The target was a TlpA family protein disulfide reductase from Tenacibaculum.

Target sequence: MRKLLAIVTIFVLVGCINTKEEPVPFSSEALADTFIGEDEQPITLQEVLNKYKGKKVMLEVCASWCKDCILGLHYVNKLKEKYPDVAFVFLSLDRTLPRWKRGIERFDFNGDHYFLKSEWDGAFGEFINLDQIPRYMVINEVGNISLMRAHKPQDPKLEKALQ

The starting design was a 65-residue minibinder: ELLDDEENMEELYKQLEKLFDQYKEFFEENEDNDDDDEDVDKLEEEIYEVYREYIKVLREEDRAR

Its first helix laid Phe20 against the target's Trp65, Cys66, Lys67 and Ile70. An acidic loop and the start of its second helix faced the target's Arg95, Arg99, Arg102 and Arg106. The rest of that helix ran past target Phe107, Asp108, Leu71, His74 and Lys78.

All structures here were predicted, and every effect on binding was inferred from how a model rated the interface, without measurement. Every change was made to the binder.

## Step 1: Tyr13Met, Glu44Gln

With Tyr13Met and Glu44Gln, predicted binding was weaker than for the starting design. Met13 packed on target Leu71 as tyrosine had. Gln44 traded salt bridges with target Arg99, Arg102 and Arg106 for hydrogen bonds to Ser64 and Arg106. Removing a negative charge among these arginines was the likelier cost.

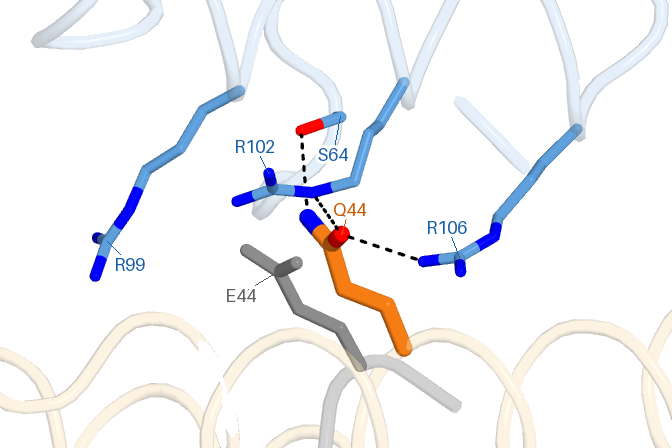
Glu44Gln by target Ser64, Arg99, Arg102 and Arg106, with the old side chain gray, the new one orange and target residues blue. Only one of the repeated predictions is pictured each time, with dashes for its possible hydrogen bonds; the text goes by what most predictions agree on, which may be fewer bonds.

## Step 2: Tyr54Arg, Arg59Tyr

Predicted affinity fell sharply with Tyr54Arg and Arg59Tyr. Tyr54 had packed on target Leu71, and Arg59 had paired with target Asp108. The variant could not be placed reliably, so its contacts were unknown. Putting a charge beside leucine and removing one beside aspartate were both plausible costs.

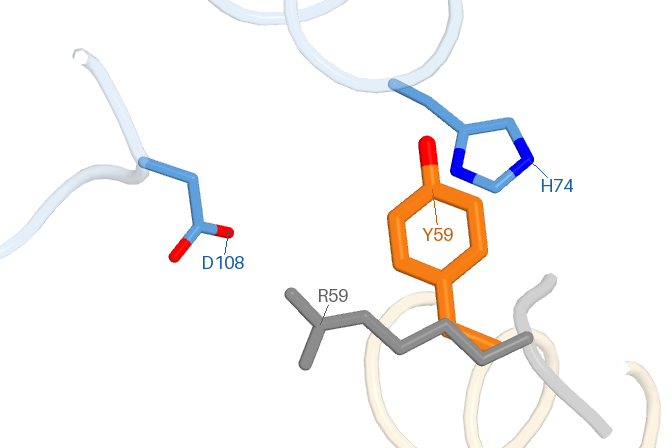
Arg59Tyr near target His74 and Asp108, with the variant laid onto the earlier design's pose.

## Step 3: Asn33Asp, Asp37Gly, Glu44Pro

Asn33Asp, Asp37Gly and Glu44Pro scored far below the running best, and the binding mode became uncertain. The two loop residues had only grazed the target. Proline was the main suspect, since it removed Glu44's charge and tends to disrupt helices.

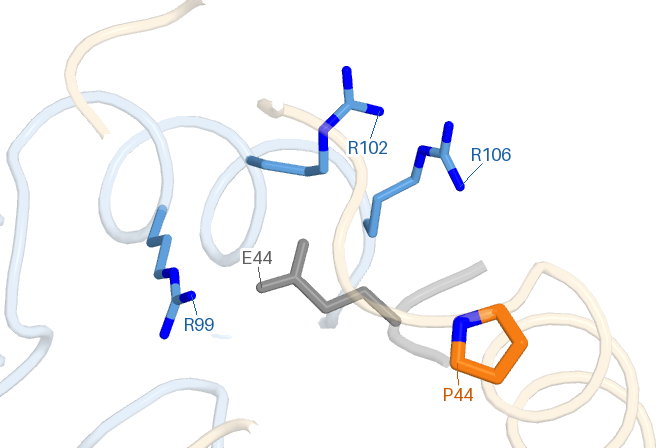
Glu44Pro with target Arg99, Arg102 and Arg106.

## Step 4: Val40Leu, Leu43Ile, Glu45Asp

Predicted binding improved with Val40Leu, Leu43Ile and Glu45Asp, and all three were carried forward. Leu40 still packed on target Arg99, Asp45 kept the salt bridge to target Arg106, and position 43 still had no lasting target contact. Binder Glu44 gained packing on Arg99 but lost its bridge to Arg106. Leucine may have fitted the arginine's nonpolar stem better, though the contacts gave no clear explanation.

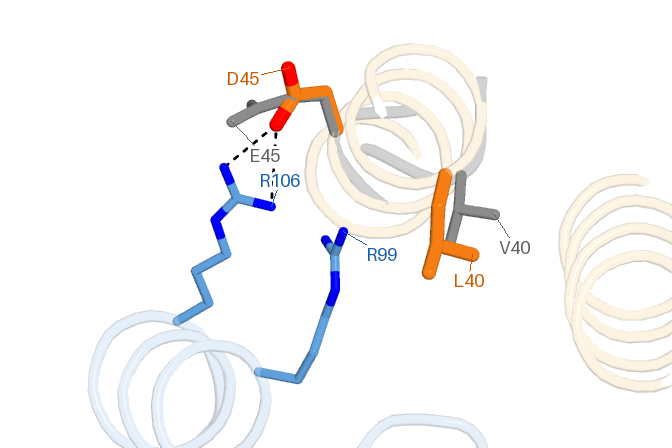
Val40Leu and Glu45Asp with target Arg99 and Arg106.

## Step 5: Glu17Leu, Leu58Ala

Glu17Leu and Leu58Ala made predicted binding much weaker. Leu17 still lay against target Lys67 but could not form glutamate's salt bridge. Ala58 scarcely reached target His74, where leucine had packed. Binder Phe20 also lost contact with target Trp65, suggesting a looser fit overall.

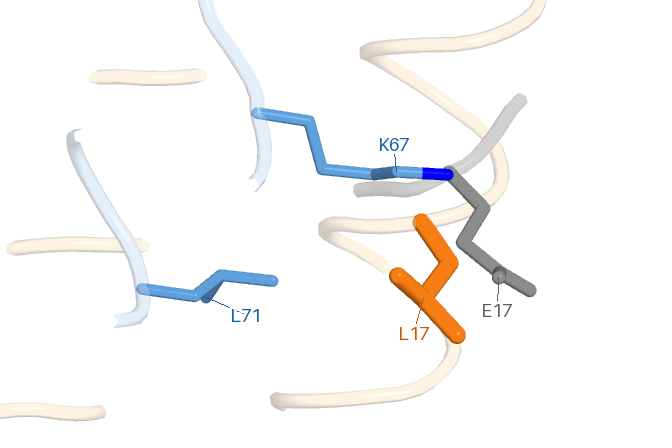
Glu17Leu with target Lys67 and Leu71.

## Step 6: Phe27Gln, Glu28Asp

Phe27Gln with Glu28Asp scored above the running best and replaced it. Phe27 had packed on target Trp65 and Arg95. Gln27 left Trp65 but stayed against Arg95 and added a backbone hydrogen bond to it. Position 28 had no persistent target contact either way. A polar residue perhaps suited this charged edge better.

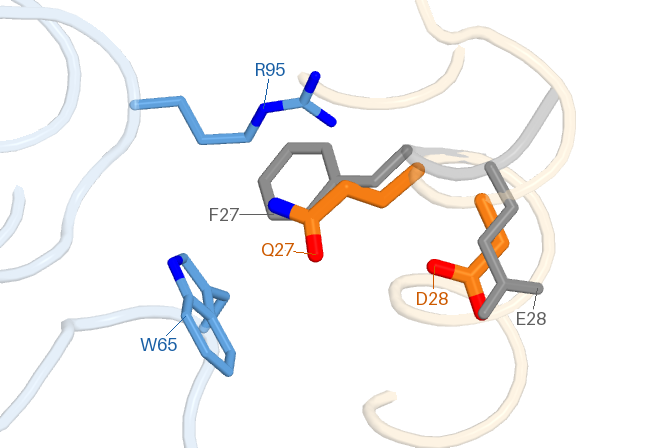
Phe27Gln and Glu28Asp with target Trp65 and Arg95.

## Step 7: Gln27Trp, Leu40Gln, Ile47Leu

After Gln27Trp, Leu40Gln and Ile47Leu, predicted affinity fell steeply. Trp27 spread over target Trp65, Arg95 and Arg99 but lost the hydrogen bond to Arg95. Gln40 added a hydrogen bond to Arg99, and Leu47 still packed on target Phe107. These contacts did not account for so large a drop.

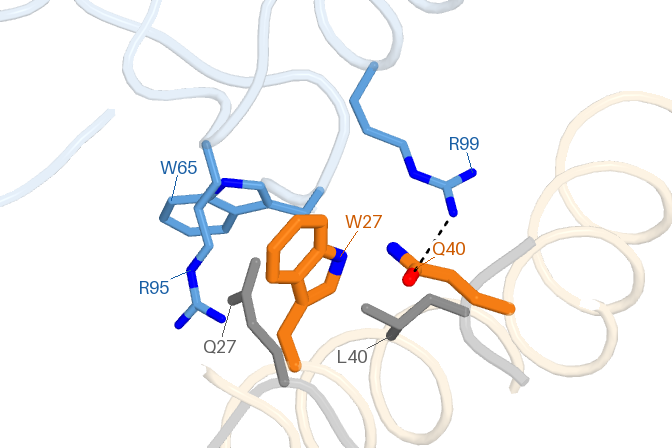
Gln27Trp and Leu40Gln with target Trp65, Arg95 and Arg99.

## Step 8: Ile47Ser, Tyr54Phe

Ile47Ser and Tyr54Phe greatly reduced predicted binding. Serine gave up isoleucine's packing on target Phe107, while Phe54 stayed on target Leu71. A small polar residue beside an aromatic ring seemed the likelier problem, although losing tyrosine's hydroxyl could also have mattered.

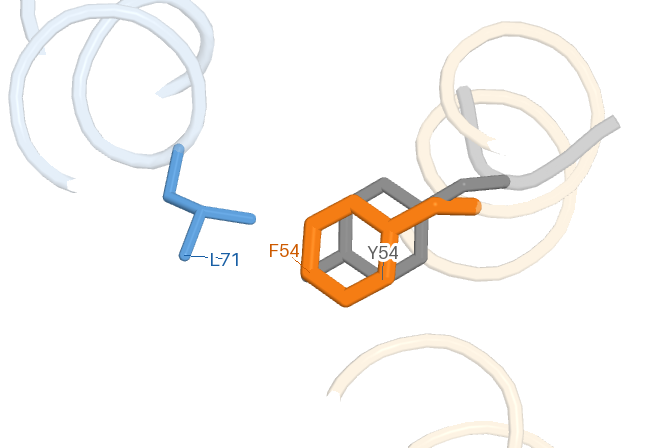
Tyr54Phe with target Leu71.

## Step 9: Asn33Ile, Tyr48Ser, Glu60Gln

The variant with Asn33Ile, Tyr48Ser and Glu60Gln scored below the running best. Asn33 had packed on target Arg95, whereas Ile33 merely brushed target Arg99. Ser48 still touched target Arg106, but with less surface to offer than tyrosine. Position 60 stayed out of the interface. Thinner packing on the arginines may have been responsible.

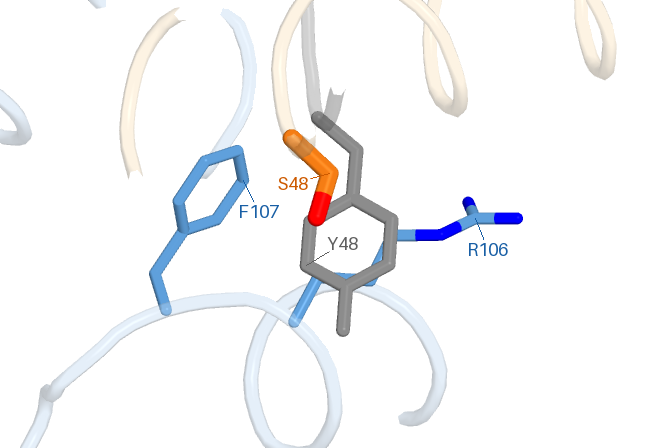
Tyr48Ser with target Arg106 and Phe107.

## Step 10: Asp41Gly, Glu44Ile

Predicted binding was reduced by Asp41Gly and Glu44Ile. Both acids had formed salt bridges with target Arg99 and Arg102. Gly41 hardly touched Arg102, and Ile44 offered only packing on Arg102 and Arg106. The arginines were left with less countercharge, and glycine may also have loosened the helix.

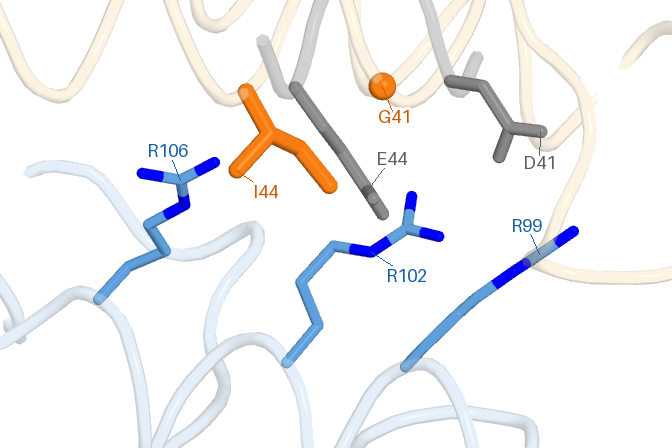
Glu44Ile and Asp41Gly with target Arg99, Arg102 and Arg106.

## Step 11: Phe20His, Glu44Asp, Asp62Thr

Phe20His, Glu44Asp and Asp62Thr gave weaker predicted binding. His20 made hydrogen bonds to the target backbone at Trp65 and Lys67 but lost phenylalanine's packing on Ile70. Asp44 kept the bridges to target Arg99 and Arg102. Thr62 lost both the hydrogen bond to target His74 and the salt bridge to Lys78. The losses at positions 20 and 62 were the most visible explanations.

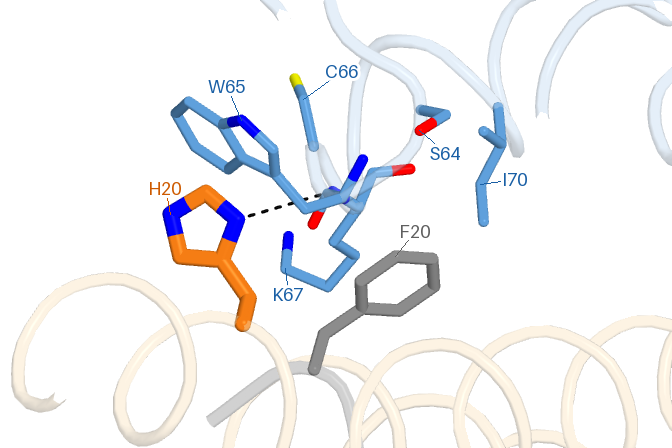
Phe20His with target Ser64, Trp65, Cys66, Lys67 and Ile70.

## Step 12: Leu40Tyr, Tyr48Met

With Leu40Tyr and Tyr48Met, predicted affinity fell a long way. Tyr40 kept the packing on target Arg99 and added a hydrogen bond, while Met48 reached target Phe107 as well as Arg106. Binder Tyr51 lost its hydrogen bond to target Asp108, but little else explained the drop. As in step 7, an extra hydrogen bond from position 40 accompanied a poorer prediction.

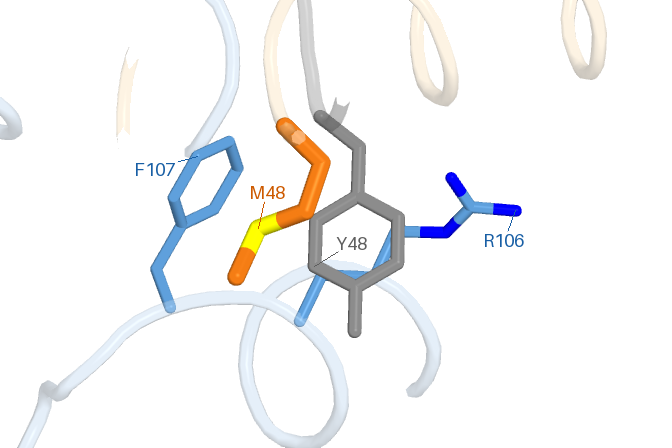
Tyr48Met with target Arg106 and Phe107.

## Step 13: Asp41Leu, Asp62Glu

Asp41Leu and Asp62Glu strengthened predicted binding, and both joined the running best. Leu41 gave up the bridges to target Arg99 and Arg102 and packed on Arg102 instead. The longer Glu62 kept its links to target His74 and Lys78 and added packing on His74. Binder Gln27 gained a hydrogen bond to Arg99 and binder Asp28 a bridge to target Arg95, although Glu44 lost its bridge to Arg99. Position 41 evidently did not need a charge here, which pointed to Glu44Ile or glycine itself as the cost in step 10.

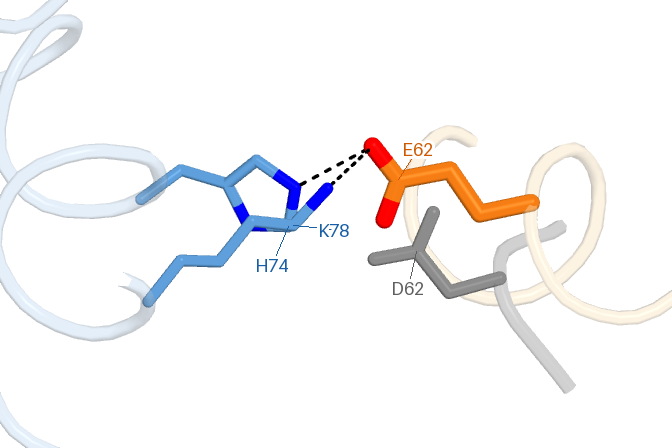
Asp62Glu with target His74 and Lys78.

## Step 14: Ile47Leu, Tyr48Phe, Tyr51Gly

Predicted binding was far weaker with Ile47Leu, Tyr48Phe and Tyr51Gly. Leu47 only skimmed target Phe107, while Phe48 remained on target Arg106. Gly51 lost tyrosine's packing on target Ile70 and Phe107 and its hydrogen bond to Asp108. Stripping that ring from the middle of the interface probably did much of the damage.

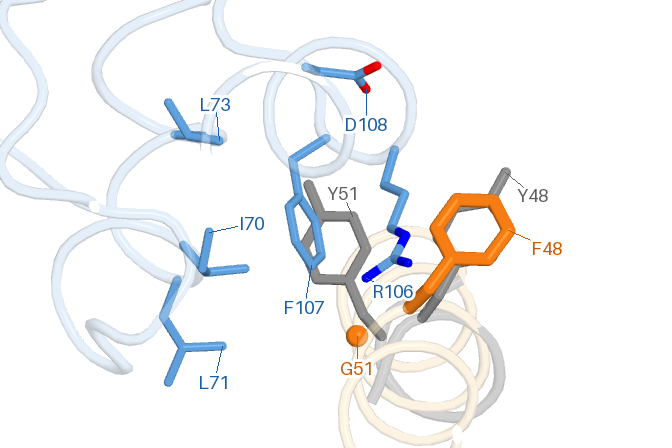
Tyr51Gly and Tyr48Phe with target Ile70, Leu71, Leu73, Arg106, Phe107 and Asp108.

## Step 15: Tyr13Asp, Asn33Val, Arg63Ala

Predicted affinity rose with Tyr13Asp, Asn33Val and Arg63Ala, making this the running best. Tyr13 had hydrogen-bonded to target Lys67 and packed on Leu71. Asp13 instead formed a salt bridge with Lys67, as did binder Glu17, and binder Leu16 took over the packing. Val33 gained a backbone hydrogen bond to target Arg99, while position 63 remained clear of the target. Better charge pairing at Lys67 was a plausible source of the gain.

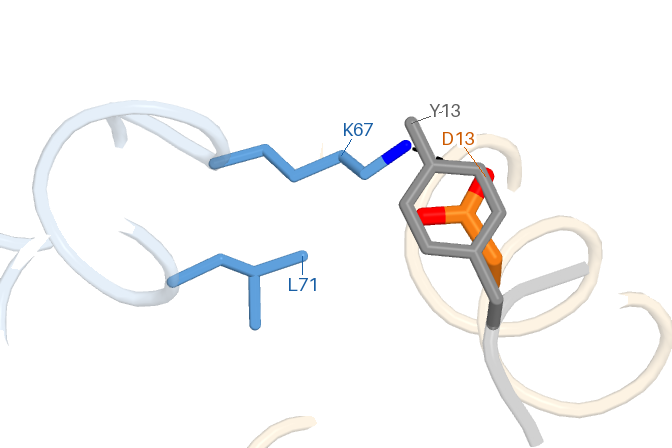
Tyr13Asp with target Lys67 and Leu71.

## Step 16: Asn30His, Tyr48Glu, Glu53Ala

Asn30His, Tyr48Glu and Glu53Ala left predicted binding essentially unchanged and were not kept. Glu48 preserved the packing on target Arg106 and added a salt bridge, while positions 30 and 53 made no consistent target contact. Binder Arg59 lost its bridge to target Asp108, so gains and losses may have cancelled.

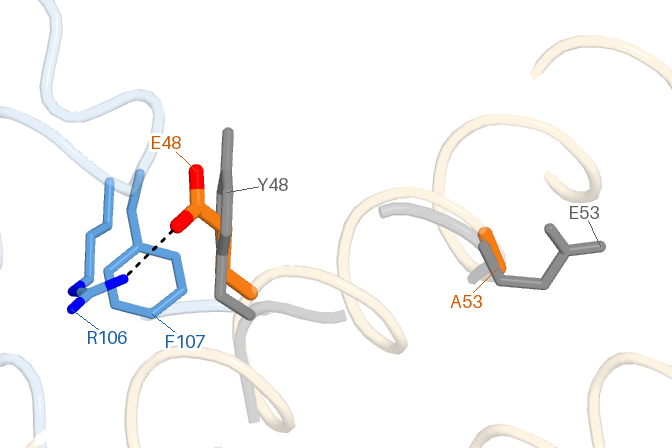
Tyr48Glu and Glu53Ala with target Arg106 and Phe107.

## The final design

The best design overall combined the changes from steps 4, 6, 13 and 15. Its interface was modelled confidently, and its predicted binding was much stronger than the starting design's.

Final sequence: ELLDDEENMEELDKQLEKLFDQYKEFQDENEDVDDDDEDLLKIEDEIYEVYREYIKVLREEEAAR

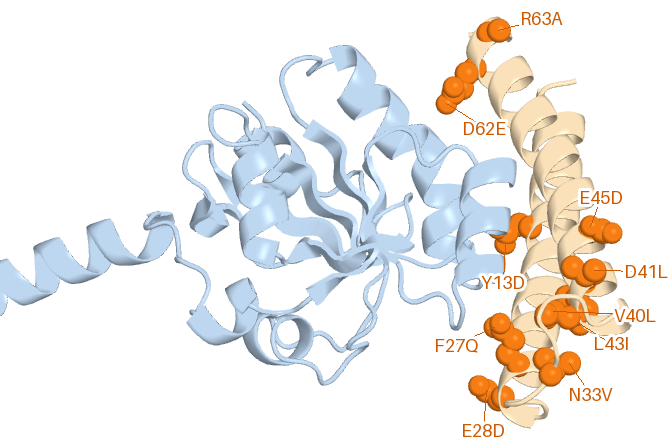
The whole final complex, with the target pale blue, the binder pale orange and side chains that differ from the start as orange spheres.

## What the predictions favored

Because changes always came in groups, these preferences were inferences. The predictions favored a nonpolar center: binder Phe20 on target Trp65 and Ile70, Tyr51 on Ile70 and Phe107, Tyr54 on Leu71, and Leu58 on His74. Isoleucine also appeared worth keeping at binder position 47, even though its contact with Phe107 came and went.

Around that center, they favored acids facing the target's positive charges: binder Asp13 and Glu17 at Lys67, Asp28 at Arg95, Asp35 at Arg99, Glu44 at Arg102, Asp45 at Arg106, and Glu62 at Lys78. The target's arginines also accepted packing, from leucines at binder positions 40 and 41 and from tyrosine or glutamate at 48, while glutamine suited position 27.

The predictions argued against replacing Glu44, shrinking the central side chains, or putting glycine or proline in the second helix. Extra contacts alone were a poor guide, since variants with tryptophan at 27, or glutamine or tyrosine at 40, made new ones yet had much weaker predicted binding.